# Mutating a minibinder against a Sphingomonadaceae thermonuclease

The target is a thermonuclease family protein from Sphingomonadaceae.

Target sequence: MSSCHAIDGDTLRCGEERIRLVGIDAPELPGHCRPGRMCAPGDPYAATSGLSDMVRSTMPIQRYGVDKYGRTIAALEGTQGDLSCAQLRDGNAIYKPQWDDRLHVARTCPGAMKV

Starting binder: NLFGFKELDEDSMIKIYKYYSKRGILTTKYFIEMALIFLELAGPSGRVSAKEFLKDKEMQDLIRRILQ

In silico complex, binder last:
Amino acid sequence: MSSCHAIDGDTLRCGEERIRLVGIDAPELPGHCRPGRMCAPGDPYAATSGLSDMVRSTMPIQRYGVDKYGRTIAALEGTQGDLSCAQLRDGNAIYKPQWDDRLHVARTCPGAMKV
Amino acid sequence: NLFGFKELDEDSMIKIYKYYSKRGILTTKYFIEMALIFLELAGPSGRVSAKEFLKDKEMQDLIRRILQ
Repeated sequence: MSSCHAIDGDTLRCGEERIRLVGIDAPELPGHCRPGRMCAPGDPYAATSGLSDMVRSTMPIQRYGVDKYGRTIAALEGTQGDLSCAQLRDGNAIYKPQWDDRLHVARTCPGAMKV
Repeated sequence: NLFGFKELDEDSMIKIYKYYSKRGILTTKYFIEMALIFLELAGPSGRVSAKEFLKDKEMQDLIRRILQ
């Protein structure tokens, strides 16, 4: 997967494709947490910057599906390994079991789910 | 049985979480423990019978804590 840049702490745009990182929820940028939604706590700018710093020019991808917004649910391998796992380790996201397709995060980084 | 499945896999685990978390029974913390027990029992196959999973000592201990 190429030409990726971070949109926020759990979402990237890669060309025409939007990628939602599997199994995690990151803090939303100001004005992006819809009223009535339970959004992840934390610093959205640190989460976005942290993700951006780990993006490589070409990243291995595992796709799991497409959500109702047209985003591809996937795992990506960045400079510090799996991007979902790295965001959890850095405190930039929280674990969301309902979004952990095929237990990808649980298999890949069982220690990172405990925050 | 408790989950409505004869055989469990990774997809079944997510369905179980969705069902019991919506009803206030299964927290993320307890699901993490359950998922790790599942992964140990299932091994490389990624599958374990619901009967074997529910009879596991660690899983039995976890169920008691969840229902406490």

Every structure and every effect on binding described here is a computer prediction, not a measurement.

1. What happens with I14→V and T28→V? The binder's I14, in helix 1, rests against target Q98 and L103, while its T28, in helix 2, touches target P97. The pair is predicted to stabilize the complex, and both mutations are kept. V14 holds on to Q98 alone, and V28 still meets P97. Swapping a hydroxyl for a methyl may suit that nonpolar proline ring, though either mutation could be responsible.

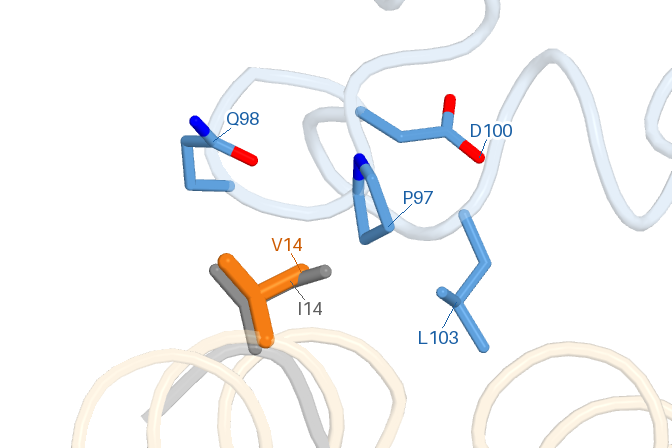
I14→V near target P97, Q98, D100 and L103, with the old side chain gray, the new one orange and target residues blue. In every panel, a dashed line is a polar contact in that particular model; the text goes by what most predictions agree on, which may be fewer bonds.

2. How does E10→L fare? Binder E10, in the loop before helix 1, forms salt bridges with target R102 and R107 and also touches L103. The mutant ranks higher and becomes the best design so far. L10 lies against both arginines, and binder F31 picks up target Y95. Arginine has a long hydrocarbon stem, and covering it may be worth more here than pairing with its charge.

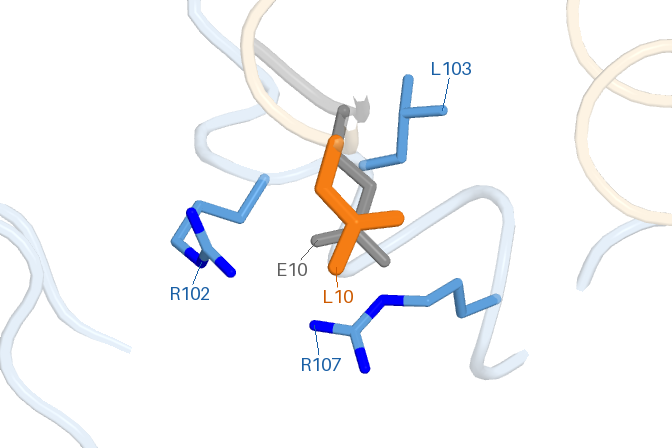
E10→L beside target R102, L103 and R107.

3. What about D11→Y with Y17→W? In the binder's helix 1, D11 makes a salt bridge to target R102, and Y17 leans on target P97 and Q98. This mutant is predicted to bind far worse and is set aside. It has no reliable placement on the target. Losing the charge pair could explain that, as could the bulk of either new ring.

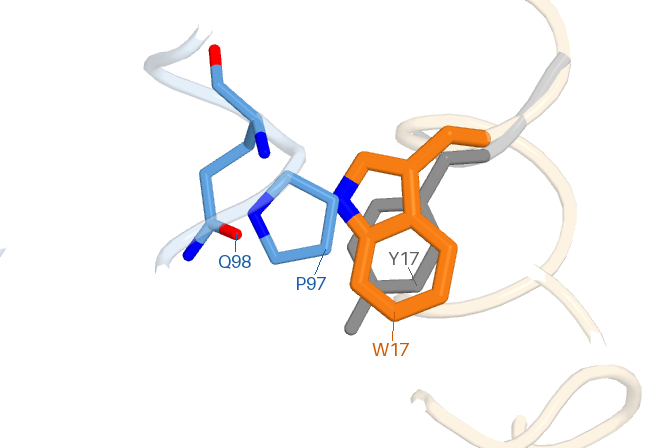
Y17→W by target P97 and Q98, overlaid on the earlier design's pose.

4. What does L10→S do? The binder's leucine sits against target R102 and R107. Serine scores below the best design so far, so leucine stays. S10 hydrogen-bonds to the backbone of R102 and touches R102 and L103, but no longer reaches R107, and binder L39 loses target L103. The new hydrogen bond apparently cannot make up for the lost nonpolar surface.

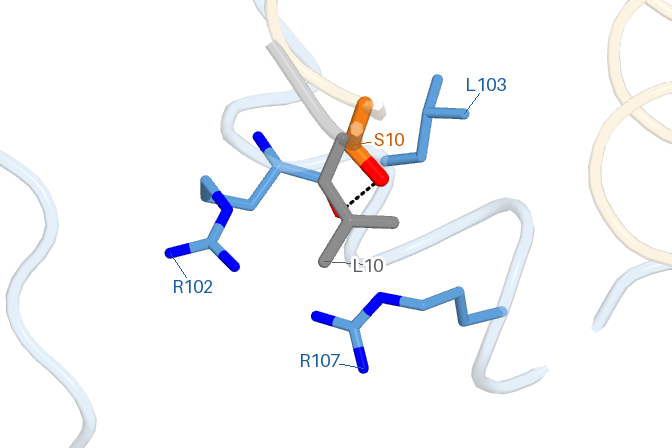
L10→S with target R102, L103 and R107.

5. What comes of P44→A and L67→Q? Neither binder residue, P44 in a loop or L67 in helix 4, touches the target consistently. The modelled interface deteriorates sharply, and the pair is dropped. The replacements make no lasting contact either, but binder F31 loses target L103. Contacts hardly explain so large an effect; perhaps the binder's own fold is disturbed.

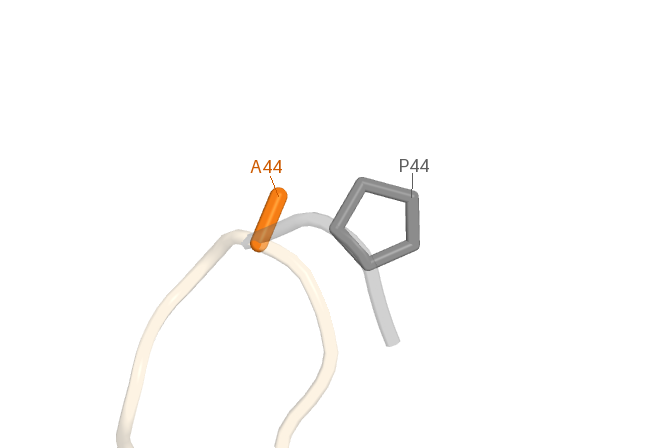
P44→A, with no target residue close enough to draw.

6. How do F38→L and L39→M play out? In the binder's helix 2, F38 presses on target L103, and L39 sits against target L103, A106 and R107. The mutant ranks far lower and is discarded. Its position on the target is uncertain. Both replacements are hydrophobic, which suggests that shape matters too: one removes a broad ring, and the other trades a branched chain for a flexible one.

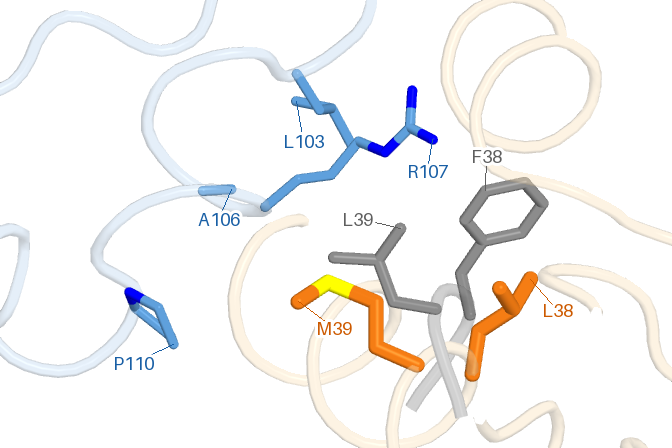
F38→L and L39→M near target L103, A106, R107 and P110.

7. And D11→P with L39→K? Binder D11 pairs with target R102, and binder L39 covers target L103, A106 and R107. These mutations are predicted to destabilize the complex greatly, so neither is kept. No dependable binding arrangement emerges. Proline cannot form the salt bridge, and lysine would bring positive charge to a largely nonpolar spot beside R107; either might be enough.

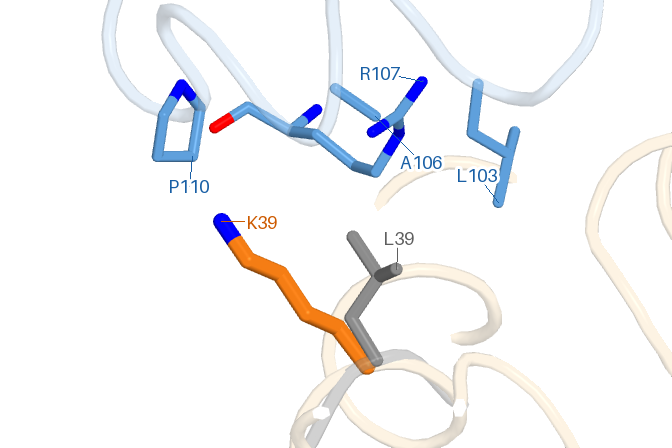
L39→K by target L103, A106, R107 and P110, superposed on the earlier design's pose.

8. What is the effect of L36→I? This leucine in the binder's helix 2 contacts target P110 and M113. The mutant scores far below the best design so far, and L36 remains. The prediction cannot place it with confidence. Isoleucine is the same size but branches closer to the backbone, so it probably fits this surface, or the binder's own helix, less well.

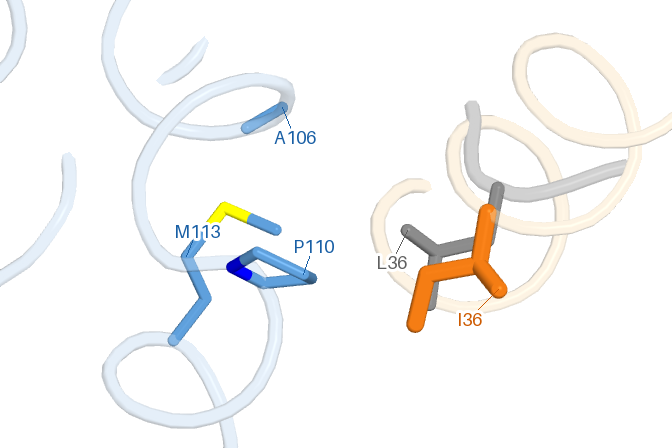
L36→I alongside target A106, P110 and M113.

9. Where do L10→A and L39→R lead? Binder L10 lies on target R102 and R107, and binder L39 on target L103, A106 and R107. Predicted binding is much worse, and both leucines stay. There is no trustworthy pose to inspect. Alanine may be too short to cover the arginine stems, while a new arginine could be repelled by R107.

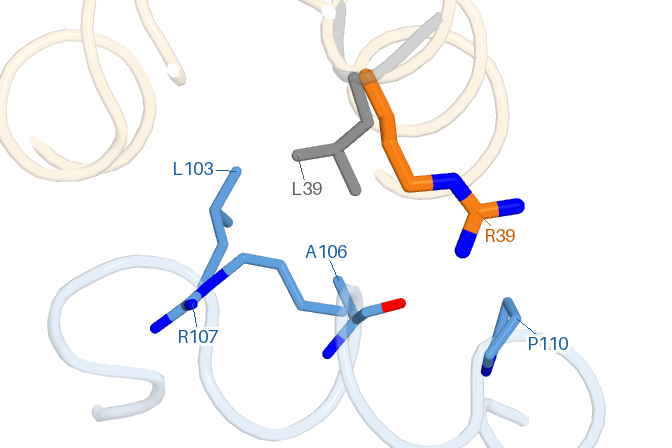
L39→R near target L103, A106, R107 and P110, laid over the earlier design's pose.

10. What follows from L10→Q and K18→S? Binder L10 contacts target R102 and R107, and K18, in the binder's helix 1, rests on target Q98. The mutant ranks much lower and is not carried forward. Q10 touches R102 and L103 but not R107, S18 only grazes Q98, and binder L36 loses target M113. Thinner packing at several places is a plausible cause.

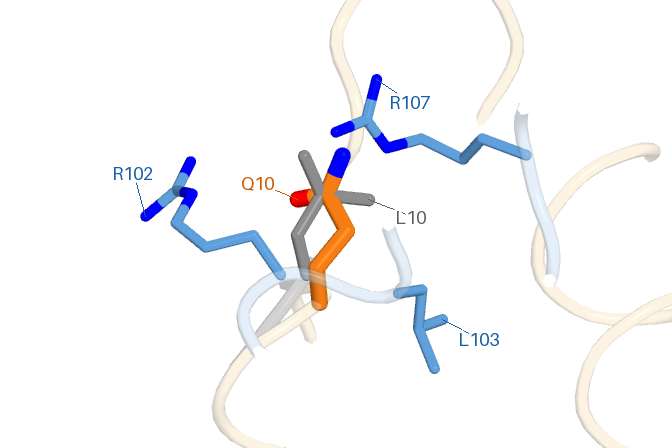
L10→Q with target R102, L103 and R107.

11. How does L10→Q do alongside K29→I? Binder L10 meets target R102 and R107, whereas K29, in the binder's helix 2, has no consistent target contact. The modelled interface deteriorates badly, so this pair goes too. The binder's placement is unresolved. Together with the serine result, this points to a nonpolar preference at position 10, although K29→I may contribute.

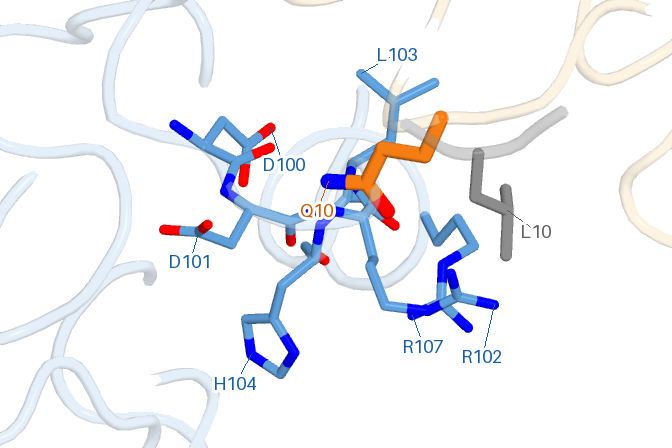
L10→Q near target R102, L103 and R107, overlaid on the earlier design's pose.

12. What about D11→Q and V14→I? Binder D11 holds the salt bridge to target R102, and binder V14 touches target Q98. The combination is predicted to destabilize the complex severely and is rejected. It yields no convincing pose. Since the starting binder accommodates isoleucine at 14, the lost negative charge is the likelier cause, though it is not tested alone.

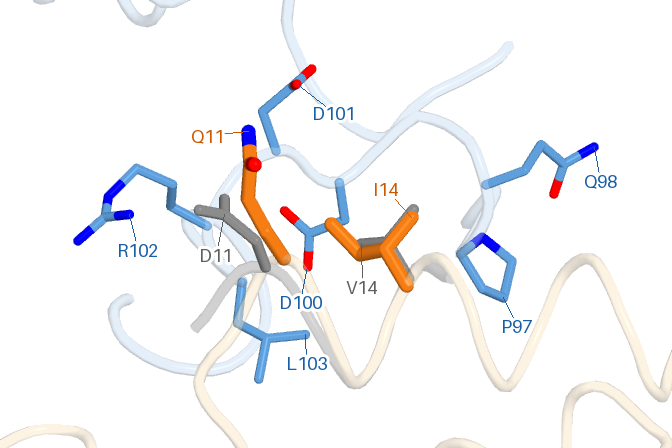
D11→Q and V14→I near target P97, Q98, R102 and L103, shown on the earlier design's pose.

13. What do D11→K and F31→L bring? Binder D11 pairs with target R102, while F31, in the binder's helix 2, spans target Y95, P97 and L103. The mutant scores far below the best design so far, which stays unchanged. Its docking is too uncertain to interpret. Lysine would set like charges side by side, and leucine may be too small to cover what the ring does.

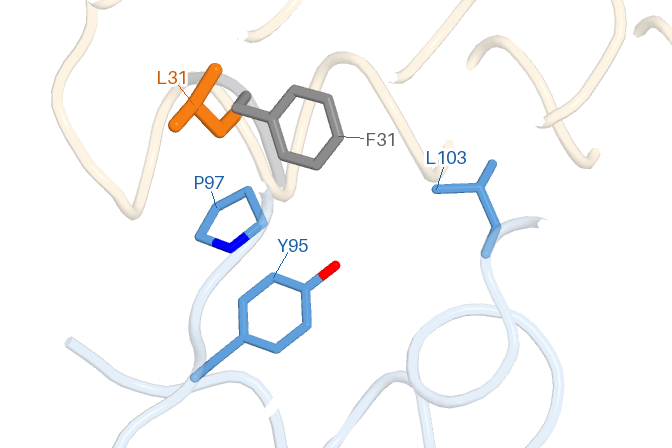
F31→L by target Y95, P97 and L103, superposed on the earlier design's pose.

14. How does the complex respond to D11→A and L36→F? The binder's D11 bridges to target R102, and its L36 nestles against target P110 and M113. This mutant is predicted to bind much worse and is left behind. No reliable arrangement is found. Alanine removes the charge pair, and phenylalanine may crowd a position where even isoleucine fares poorly.

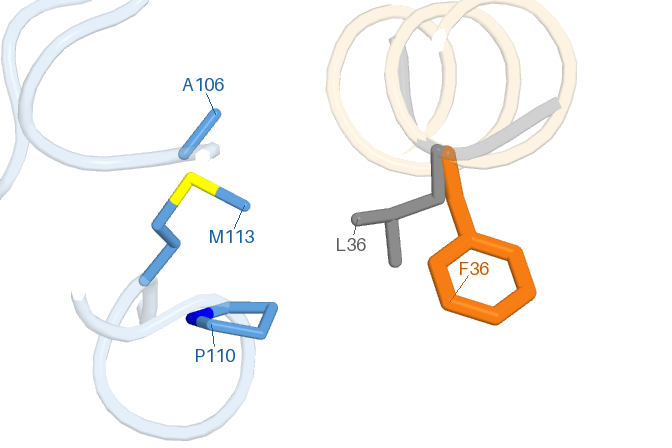
L36→F near target A106, P110 and M113, laid over the earlier design's pose.

15. What happens with M13→I and K18→S? In the binder's helix 1, M13 reaches target L103 and K18 touches target Q98. The pair ranks far lower, so the original residues remain. The prediction does not settle on a pose. Both replacements are shorter and may fall short of their partners, but their effects cannot be separated.

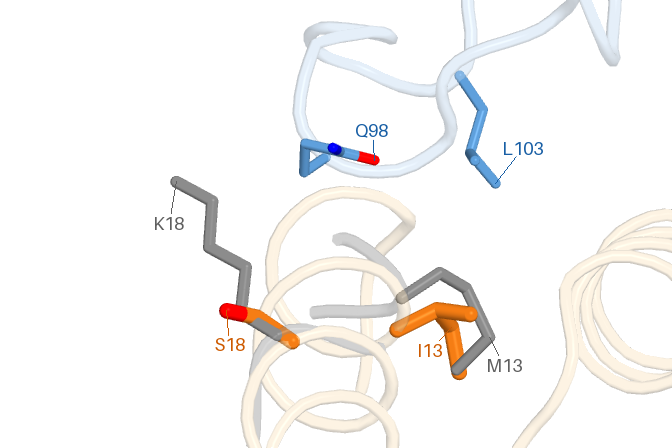
M13→I and K18→S with target Q98 and L103, shown on the earlier design's pose.

16. How about F38→L with L39→Q? Both binder residues contact target L103, and L39 also meets A106 and R107. The modelled interface deteriorates steeply, and neither mutation is retained. The binder has no well-defined position. Glutamine may be too polar for this patch, but F38→L also appears in mutant 6 and could account for both results.

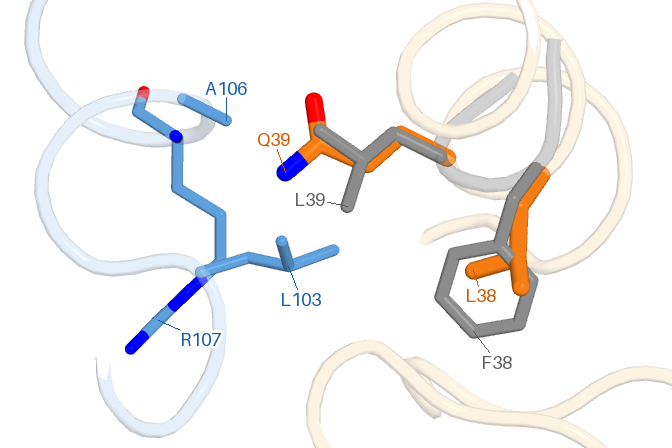
F38→L and L39→Q by target L103, A106 and R107, overlaid on the earlier design's pose.

17. What do Y17→S and F38→I do? Binder Y17 lies over target P97 and Q98, and binder F38 over target L103. The mutant is predicted to bind far worse and is dropped. Its pose is unreliable. Removing both aromatic rings probably strips packing surface from the binder's two contacting helices at once.

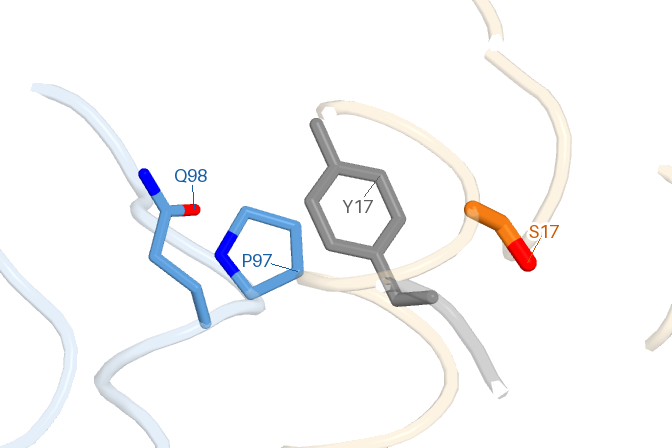
Y17→S beside target P97 and Q98, superposed on the earlier design's pose.

18. What comes of M34→L and E58→R? Neither M34, in the binder's helix 2, nor E58, in its helix 4, keeps up contact with the target. The mutant scores above the best design so far, and both mutations are kept. L34 and R58 make no steady target contact either, so contacts do not explain the gain. An effect on the binder's fold or overall charge is possible.

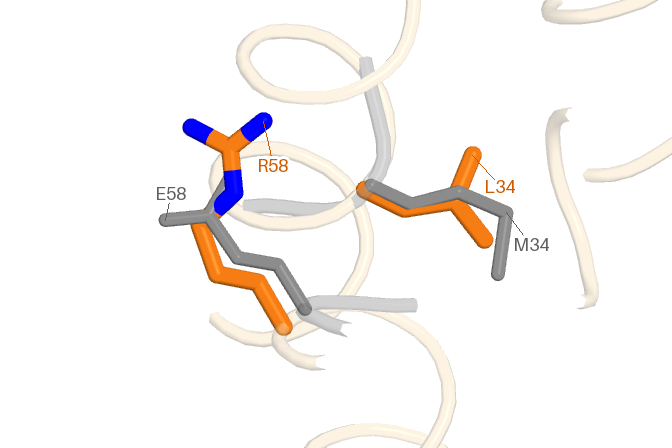
M34→L and E58→R, with no target residue near enough to draw.

The best design overall is mutant 18, which carries E10→L, I14→V, T28→V, M34→L and E58→R. It ranks far higher than the starting binder, and its interface is predicted with confidence.

Final binder: NLFGFKELDLDSMVKIYKYYSKRGILTVKYFIELALIFLELAGPSGRVSAKEFLKDKRMQDLIRRILQ

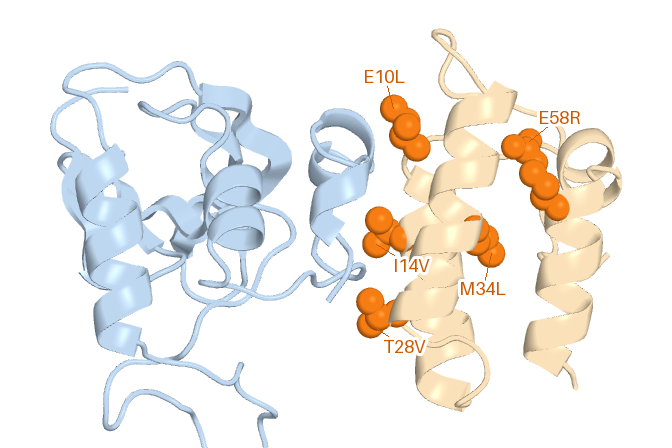
The final complex, with the target pale blue, the binder pale orange and side chains that differ from the start as orange spheres.

So what does this target want? The predictions favor a largely nonpolar binder face spread over the target's loop from Y95 to L103 and its helical residues from A106 to M113. Target L103 is the hub, touched by binder L10, M13, F31, F38 and L39. Around target P97 and Q98, the favored set is aromatic Y17 and F31, compact V14 and V28, and long K18. Binder I32 and L36 cover target M113, with I32 also reaching Y95 and L36 reaching P110.

The clearest preferences come from single mutations. At binder position 10, leucine against the target's arginines ranks above both glutamate and serine, and at 36, leucine ranks far above isoleucine. Paired mutations suggest, less firmly, keeping D11 for its salt bridge to target R102 and L39 for its fit against target A106 and R107.

The predictions argue against positive or polar side chains at binder position 39, losing the charge at 11, and shrinking the rings at 17, 31 and 38, though each of these is seen only alongside another mutation. Even conservative swaps deserve caution, and so do positions away from the interface, where mutations move the ranking in both directions.